The target is a nucleotide kinase from Bacillota.

Target sequence: MSMKHLYVISGAMGVGKTAVCQQLKPLLAPCAFLDGDWCWNMEPFTVNKENRTMVMGHIQYLLRGFLQNSGYENVIFCWVLHQEGIWRDLLTELSGLSFALHPITLTCTPDTLFQRLSADIDQGRRKRDVLLRSRSYLPLFHGLPTVKIPTDGRTPQQVARMILQTPPKDPFP

Starting minibinder sequence: DEYEDESESSGGGDYYTLEELKDEFEKGKENLKKAFERIIKNSEDPEELEEGLEWLASYFISMVKFMIKELKKLLQ

Folding the sequences together gives this model.
Amino acid sequence: MSMKHLYVISGAMGVGKTAVCQQLKPLLAPCAFLDGDWCWNMEPFTVNKENRTMVMGHIQYLLRGFLQNSGYENVIFCWVLHQEGIWRDLLTELSGLSFALHPITLTCTPDTLFQRLSADIDQGRRKRDVLLRSRSYLPLFHGLPTVKIPTDGRTPQQVARMILQTPPKDPFP
Amino acid sequence: DEYEDESESSGGGDYYTLEELKDEFEKGKENLKKAFERIIKNSEDPEELEEGLEWLASYFISMVKFMIKELKKLLQ
Repeated sequence: MSMKHLYVISGAMGVGKTAVCQQLKPLLAPCAFLDGDWCWNMEPFTVNKENRTMVMGHIQYLLRGFLQNSGYENVIFCWVLHQEGIWRDLLTELSGLSFALHPITLTCTPDTLFQRLSADIDQGRRKRDVLLRSRSYLPLFHGLPTVKIPTDGRTPQQVARMILQTPPKDPFP
Repeated sequence: DEYEDESESSGGGDYYTLEELKDEFEKGKENLKKAFERIIKNSEDPEELEEGLEWLASYFISMVKFMIKELKKLLQ
């Protein structure tokens, strides 16, 4: 039976979600890839209730479109997703569609996160305040009802290949 | 987290202020408690439970070490 697959890749800022998903994309062709941060491209960057609602709506609209398109067997979505409520809101809006879900959380040790974020800051790719925020949120990922894939000591390609081996899972049965 | 993060930007200096460090320590404590509760709720077997809780212990140690490092900068 031909079944569509949705890979939802969560993890802290700095854990390497985008790099992993870029490697995963060619392994899962034909596929579409959405990074939730692409829906937060506004100036000034403003987080409030209206904008959260708007952005979630945009994400859900795009994912529904990809999942309904006959040209894609796989859909990849990455976002921080540190709260169970955000997972529930996202998945509830997709529940009427037929797909196998792969809920994945990329993890790393606090020291690895510090090293990766510090390098990004030194190279000007991230602001210094991201370090404190990402570190404080890091514990929230280990308790999520997702498949955990540790990234310490692994390349993005190695992590992507591990994702391919994950079975589908209902995180909120 | 761009979805729920409404915190102000940092002061933009070469080091963190004492208030930034205190605030982040409190947030880390709150998130550690949430993580503990989630691990208890969601772990499927004893090995997964042990791994999750040991990771939390390592996080707490790392957080304290980070705070010590940054607080020492403020004393210099």

Every structure and binding outcome here is computed, not measured.

What effect is the binder edit E4→K predicted to have on affinity for the target?

Result: No discernible effect. In the binder's opening loop, E4 hydrogen-bonds to target Q83. Lysine instead forms a salt bridge with target D37 and lies against W40 and F45, while binder W55 loses contact with target P110. The gains and losses may cancel, and the starting design remains the running best.

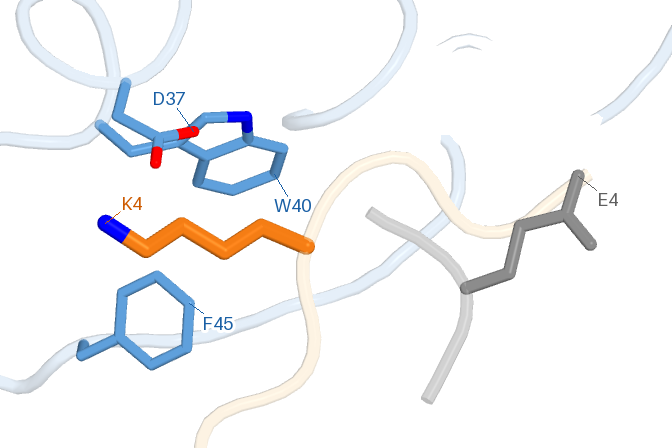
E4→K near target D37, W40 and F45, with the old binder overlaid on the new pose; close-ups show the old side chain gray, the new one orange and target residues blue. These views use one predicted model apiece and draw its polar contacts as dashes; the discussion ignores those that don't recur across predictions.

Hypothetically, would Y3→M with G13→E make this binder worse or better at binding?

Result: Neither, by prediction. Both sit in the opening loop. Methionine trades a backbone hydrogen bond with target R52 for packing against D37 and F45, and E13 makes a backbone hydrogen bond with target R128, which glycine only grazed. Neither edit is kept.

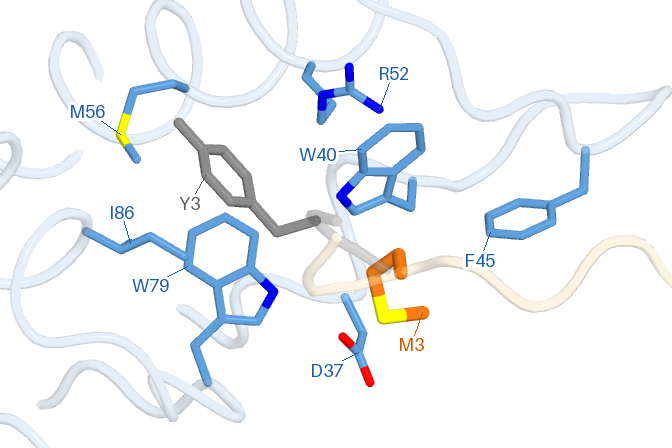
Y3→M among target D37, F45 and R52.

Which is predicted to bind more strongly, the variant with E20→Y and L32→K or the running best?

Result: The running best, by a wide margin. In the binder's first helix, E20 only brushes target L132, and L32 brushes P139. The variant cannot be placed reliably on the target, so contacts offer no explanation. Putting a charge in place of leucine might unsettle the binder's own packing, but either edit could be responsible. Both are dropped.

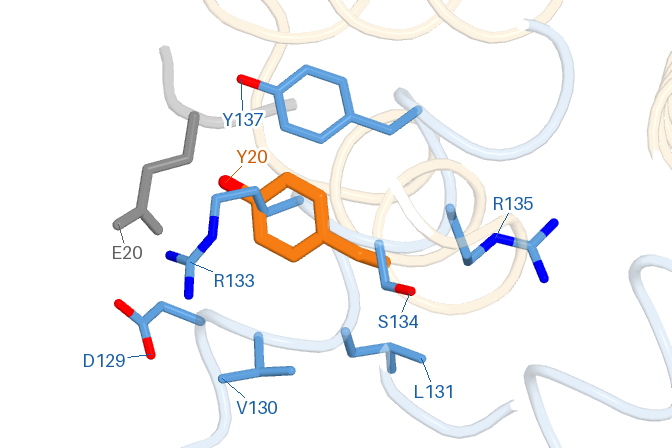
E20→Y near target L131, R133 and R135, overlaid on the earlier design's pose.

Is complex formation predicted to be favored or disfavored by L56→I with F66→M?

Result: Disfavored. In the second helix, F66 rests against target F114, L132 and R135; methionine retains only the last two. I56 loses leucine's faint contact with target P139. Binder L32 picks up P139, but W55 leaves target P110. A flexible methionine may fill this site less well than a flat ring, though its effect is not isolated. The pair is discarded.

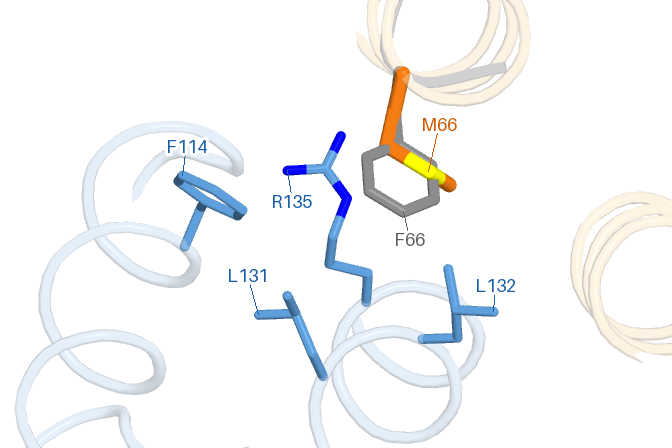
F66→M beside target F114, L132 and R135.

How does the variant with N42→Y and W55→F bind in the model, compared with the running best?

Result: It is predicted to bind more tightly. In the first helix, N42 hydrogen-bonds to target E84 and the backbone of G143. Tyrosine reaches farther, bonding to E84 and R88 and packing against E84, P145 and F172. In the second helix, F55 keeps tryptophan's packing on target P110, L138 and H142, but loses P139 and the hydrogen bond to H142. Binder R38 gains target L144 and binder Y59 gains L138, while binder E24 loses its bond to S136 and binder I39 leaves H142.

Tyrosine's ring and hydroxyl plausibly suit a patch that is part charged and part nonpolar, but the credit cannot be divided. Both edits enter the running best.

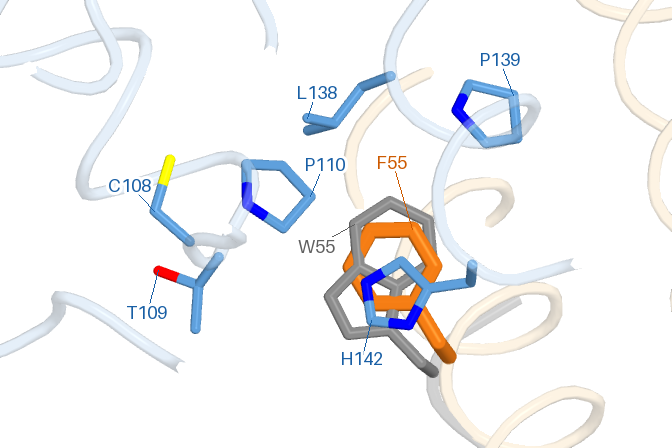
W55→F among target P110, L138, P139 and H142.

What do N31→Q and F66→Y do to predicted affinity?

Result: It falls sharply. In the first helix, Q31 still touches target L140 but loses asparagine's hydrogen bond to the S136 backbone. Y66 keeps phenylalanine's partners, target F114, L132 and R135. The recently gained contacts with target L138 and L144 disappear. Glutamine may be too long for the backbone bond, or tyrosine's hydroxyl may sit poorly among nonpolar groups. Neither edit is retained.

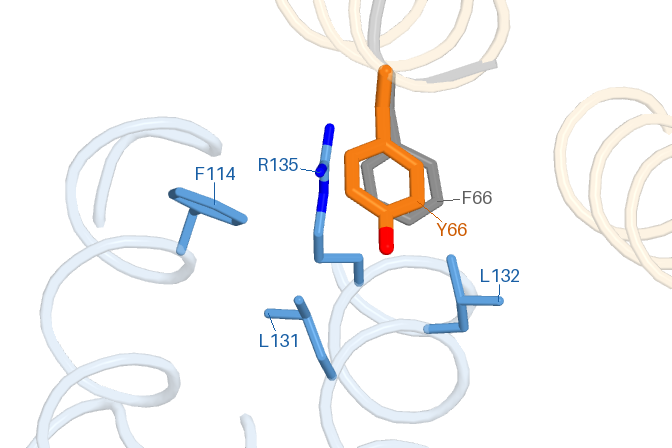
F66→Y beside target F114, L132 and R135.

Would Y15→F with S62→G be expected to make binding worse or better?

Result: Worse. In the loop, F15 gains a backbone hydrogen bond with target R128, which tyrosine scarcely reached. In the second helix, G62 keeps serine's backbone bond with target R135 but loses its side-chain bond and its packing on P110. Binder R38 also leaves target L144. Glycine tends to destabilize helices, making it the likelier cause, though it is not tested alone. The running best stands.

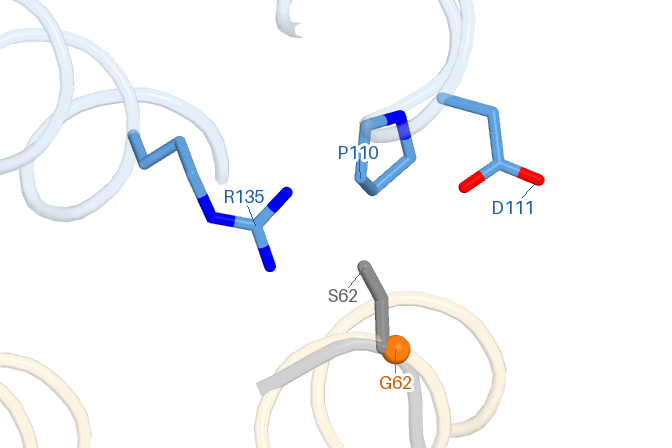
S62→G near target P110, D111 and R135.

How does D1→P with E4→N rank against the running best in predicted binding strength?

Result: They look equivalent. Proline removes a negative charge beside target D37, but gives up most of the contact with D37 and M13. N4 exchanges glutamate's hydrogen bonds to target H82 and Q83 for packing on Y137. The loop seems able to change partners at little cost. These edits are set aside.

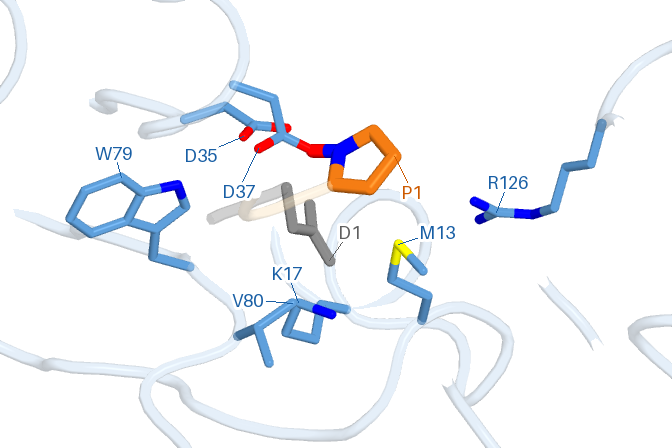
D1→P near target M13 and D37.

Does the model favor or disfavor complex formation with Y3→P and E24→Q?

Result: Neither. P3 keeps tyrosine's contacts with target W40 and F45 and swaps D37 for V47. In the first helix, Q24 rests on target L132 just as glutamate does, suggesting the charge matters little. Binder Y59 loses target L138. Nothing is carried forward.

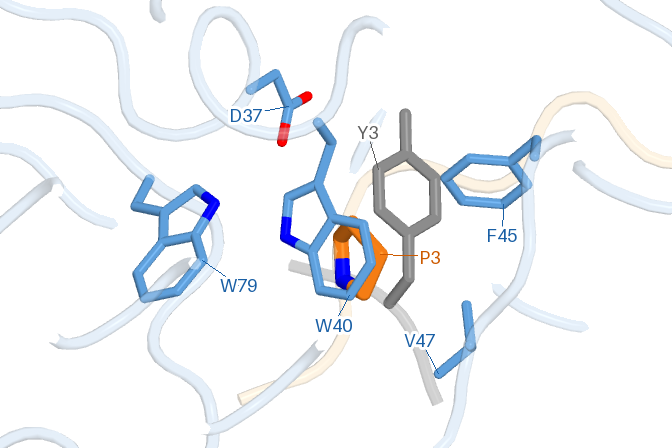
Y3→P beside target W40, F45 and V47.

Compared with the running best, how is the variant with E4→Q and A35→F expected to bind?

Result: Far more weakly. Beforehand, E4 bonds to target H82 and Q83, and A35 in the first helix sits against target P139; afterward, no dependable binding arrangement emerges. Since variants with K4 or N4 hold up, the likelier explanation is that phenylalanine crowds a space suited to alanine. Both edits are dropped.

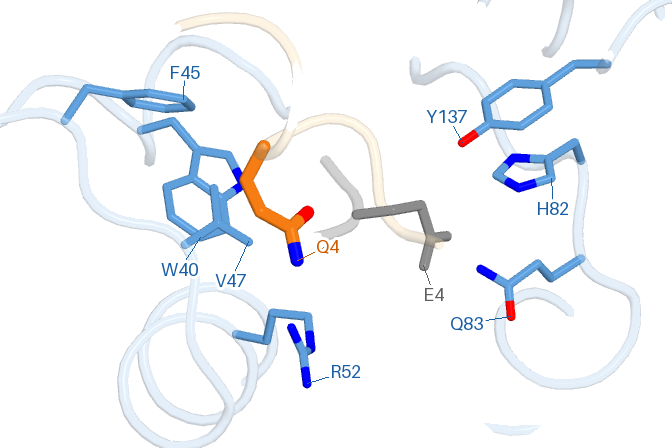
E4→Q near target H82, Q83 and Y137, overlaid on the earlier design's pose.

How does S58→R affect predicted affinity?

Result: There is no discernible change. In the second helix, arginine merely skims target P110, as serine does, so its length apparently goes unused. A salt bridge appears between binder E20 and target R128 without evident benefit. S58 stays.

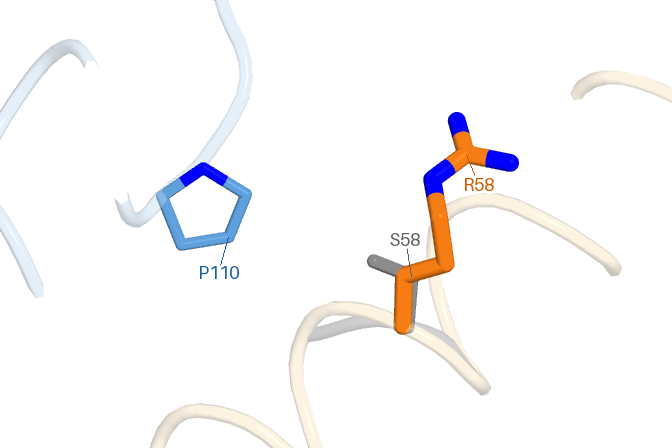
S58→R beside target P110.

In the model, does K27→R make binding worse or better?

Result: Neither. Lysine in the first helix is at the edge of contact with target S136. Arginine keeps the charge and only brushes S136 and L132. The salt bridge from binder E20 to target R128 appears again, but the running best is unchanged.

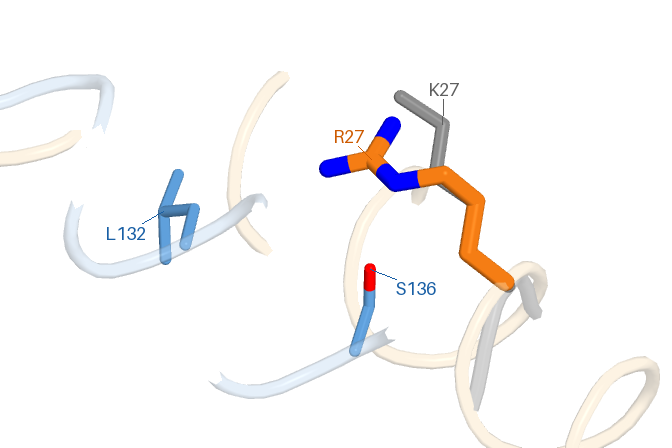
K27→R near target L132 and S136.

Which has the stronger predicted binding, the running best or the variant with R38→K and S58→E?

Result: The variant appears stronger. In the first helix, R38 hydrogen-bonds to the backbones of target H82 and L140 and packs on G143 and L144. Lysine keeps only G143 of these, but forms a salt bridge with target E84. E58 settles against target T109 and P110. Binder I39 regains target H142, while binder Y42 loses F172. The charge pairing and closer packing could each help. Both edits are carried forward.

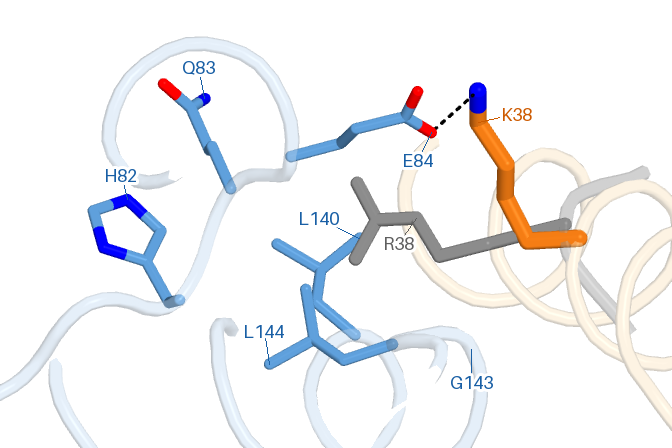
R38→K among target H82, E84, L140 and G143.

Is the complex predicted to be favored or disfavored by D14→E?

Result: Formation looks unaffected. Both acidic residues make only glancing contact from the loop with target R128, so the added length seems to offer nothing. Binder Y3 loses target W40. D14 stays.

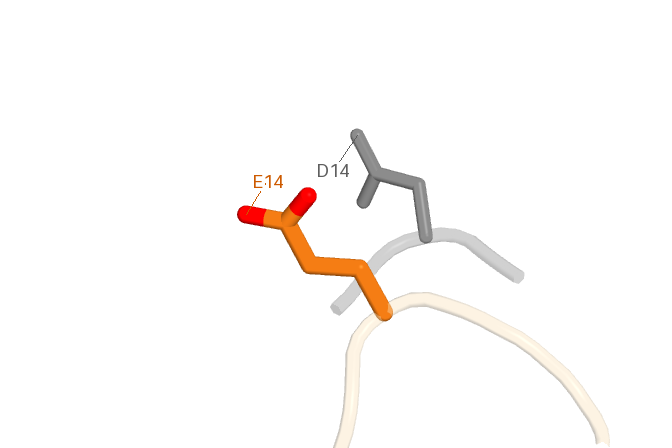
D14→E, with no target residue near enough to draw.

How does the E24→V variant compare with the running best in modelled binding?

Result: It is predicted to bind more tightly. E24 packs only on target L132, whereas valine also meets R135 and S136. Binder E20 gains target L132 and binder Y59 gains R135, while binder E58 loses T109 and binder F66 loses F114. The earlier variant containing Q24 brought no gain, so a compact, nonpolar shape probably matters more than removing the charge. The edit is kept.

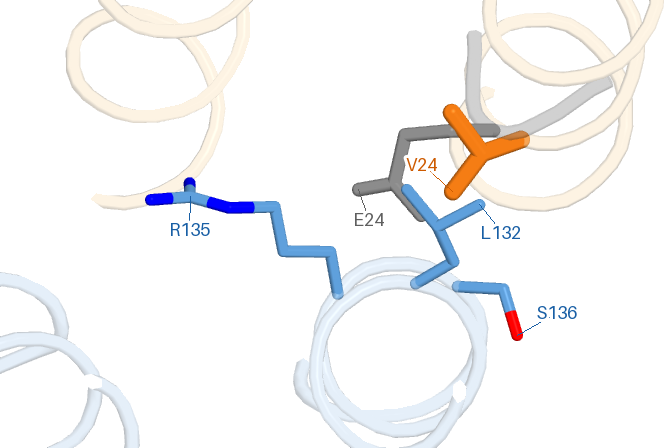
E24→V against target L132, R135 and S136.

The best design overall carries E24→V, R38→K, N42→Y, W55→F and S58→E. Its predicted binding is far better than the starting design's, and its interface is modelled with confidence.

Final sequence: DEYEDESESSGGGDYYTLEELKDVFEKGKENLKKAFEKIIKYSEDPEELEEGLEFLAEYFISMVKFMIKELKKLLQ

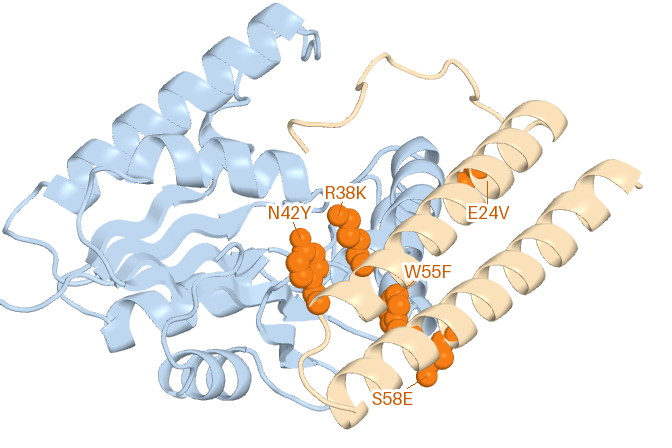
The final complex, with the target pale blue, the binder pale orange and the side chains changed from the start as orange spheres.

The predictions favor two binder helices covering the target from L132 to P145, along with P110. They favor compact, nonpolar V24 against target L132, R135 and S136, the only improvement isolated to one edit. Binder F55, Y59 and F66 supply rings against target P110, L138, P139, H142, L132 and R135. Short, polar binder N31 and S62 hydrogen-bond to the target's S136 backbone and R135, respectively. Target E84 appears to suit a positive charge at binder 38 and tyrosine at 42, while binder E58 packs on target P110.

With the caution that each was tested in a pair, the predictions argue against bulk at binder 35, glycine at 62, a longer amide at 31, replacing F66, and combining Y20 with K32. Edits near the binder's N-terminus shuffle contacts without any predicted gain.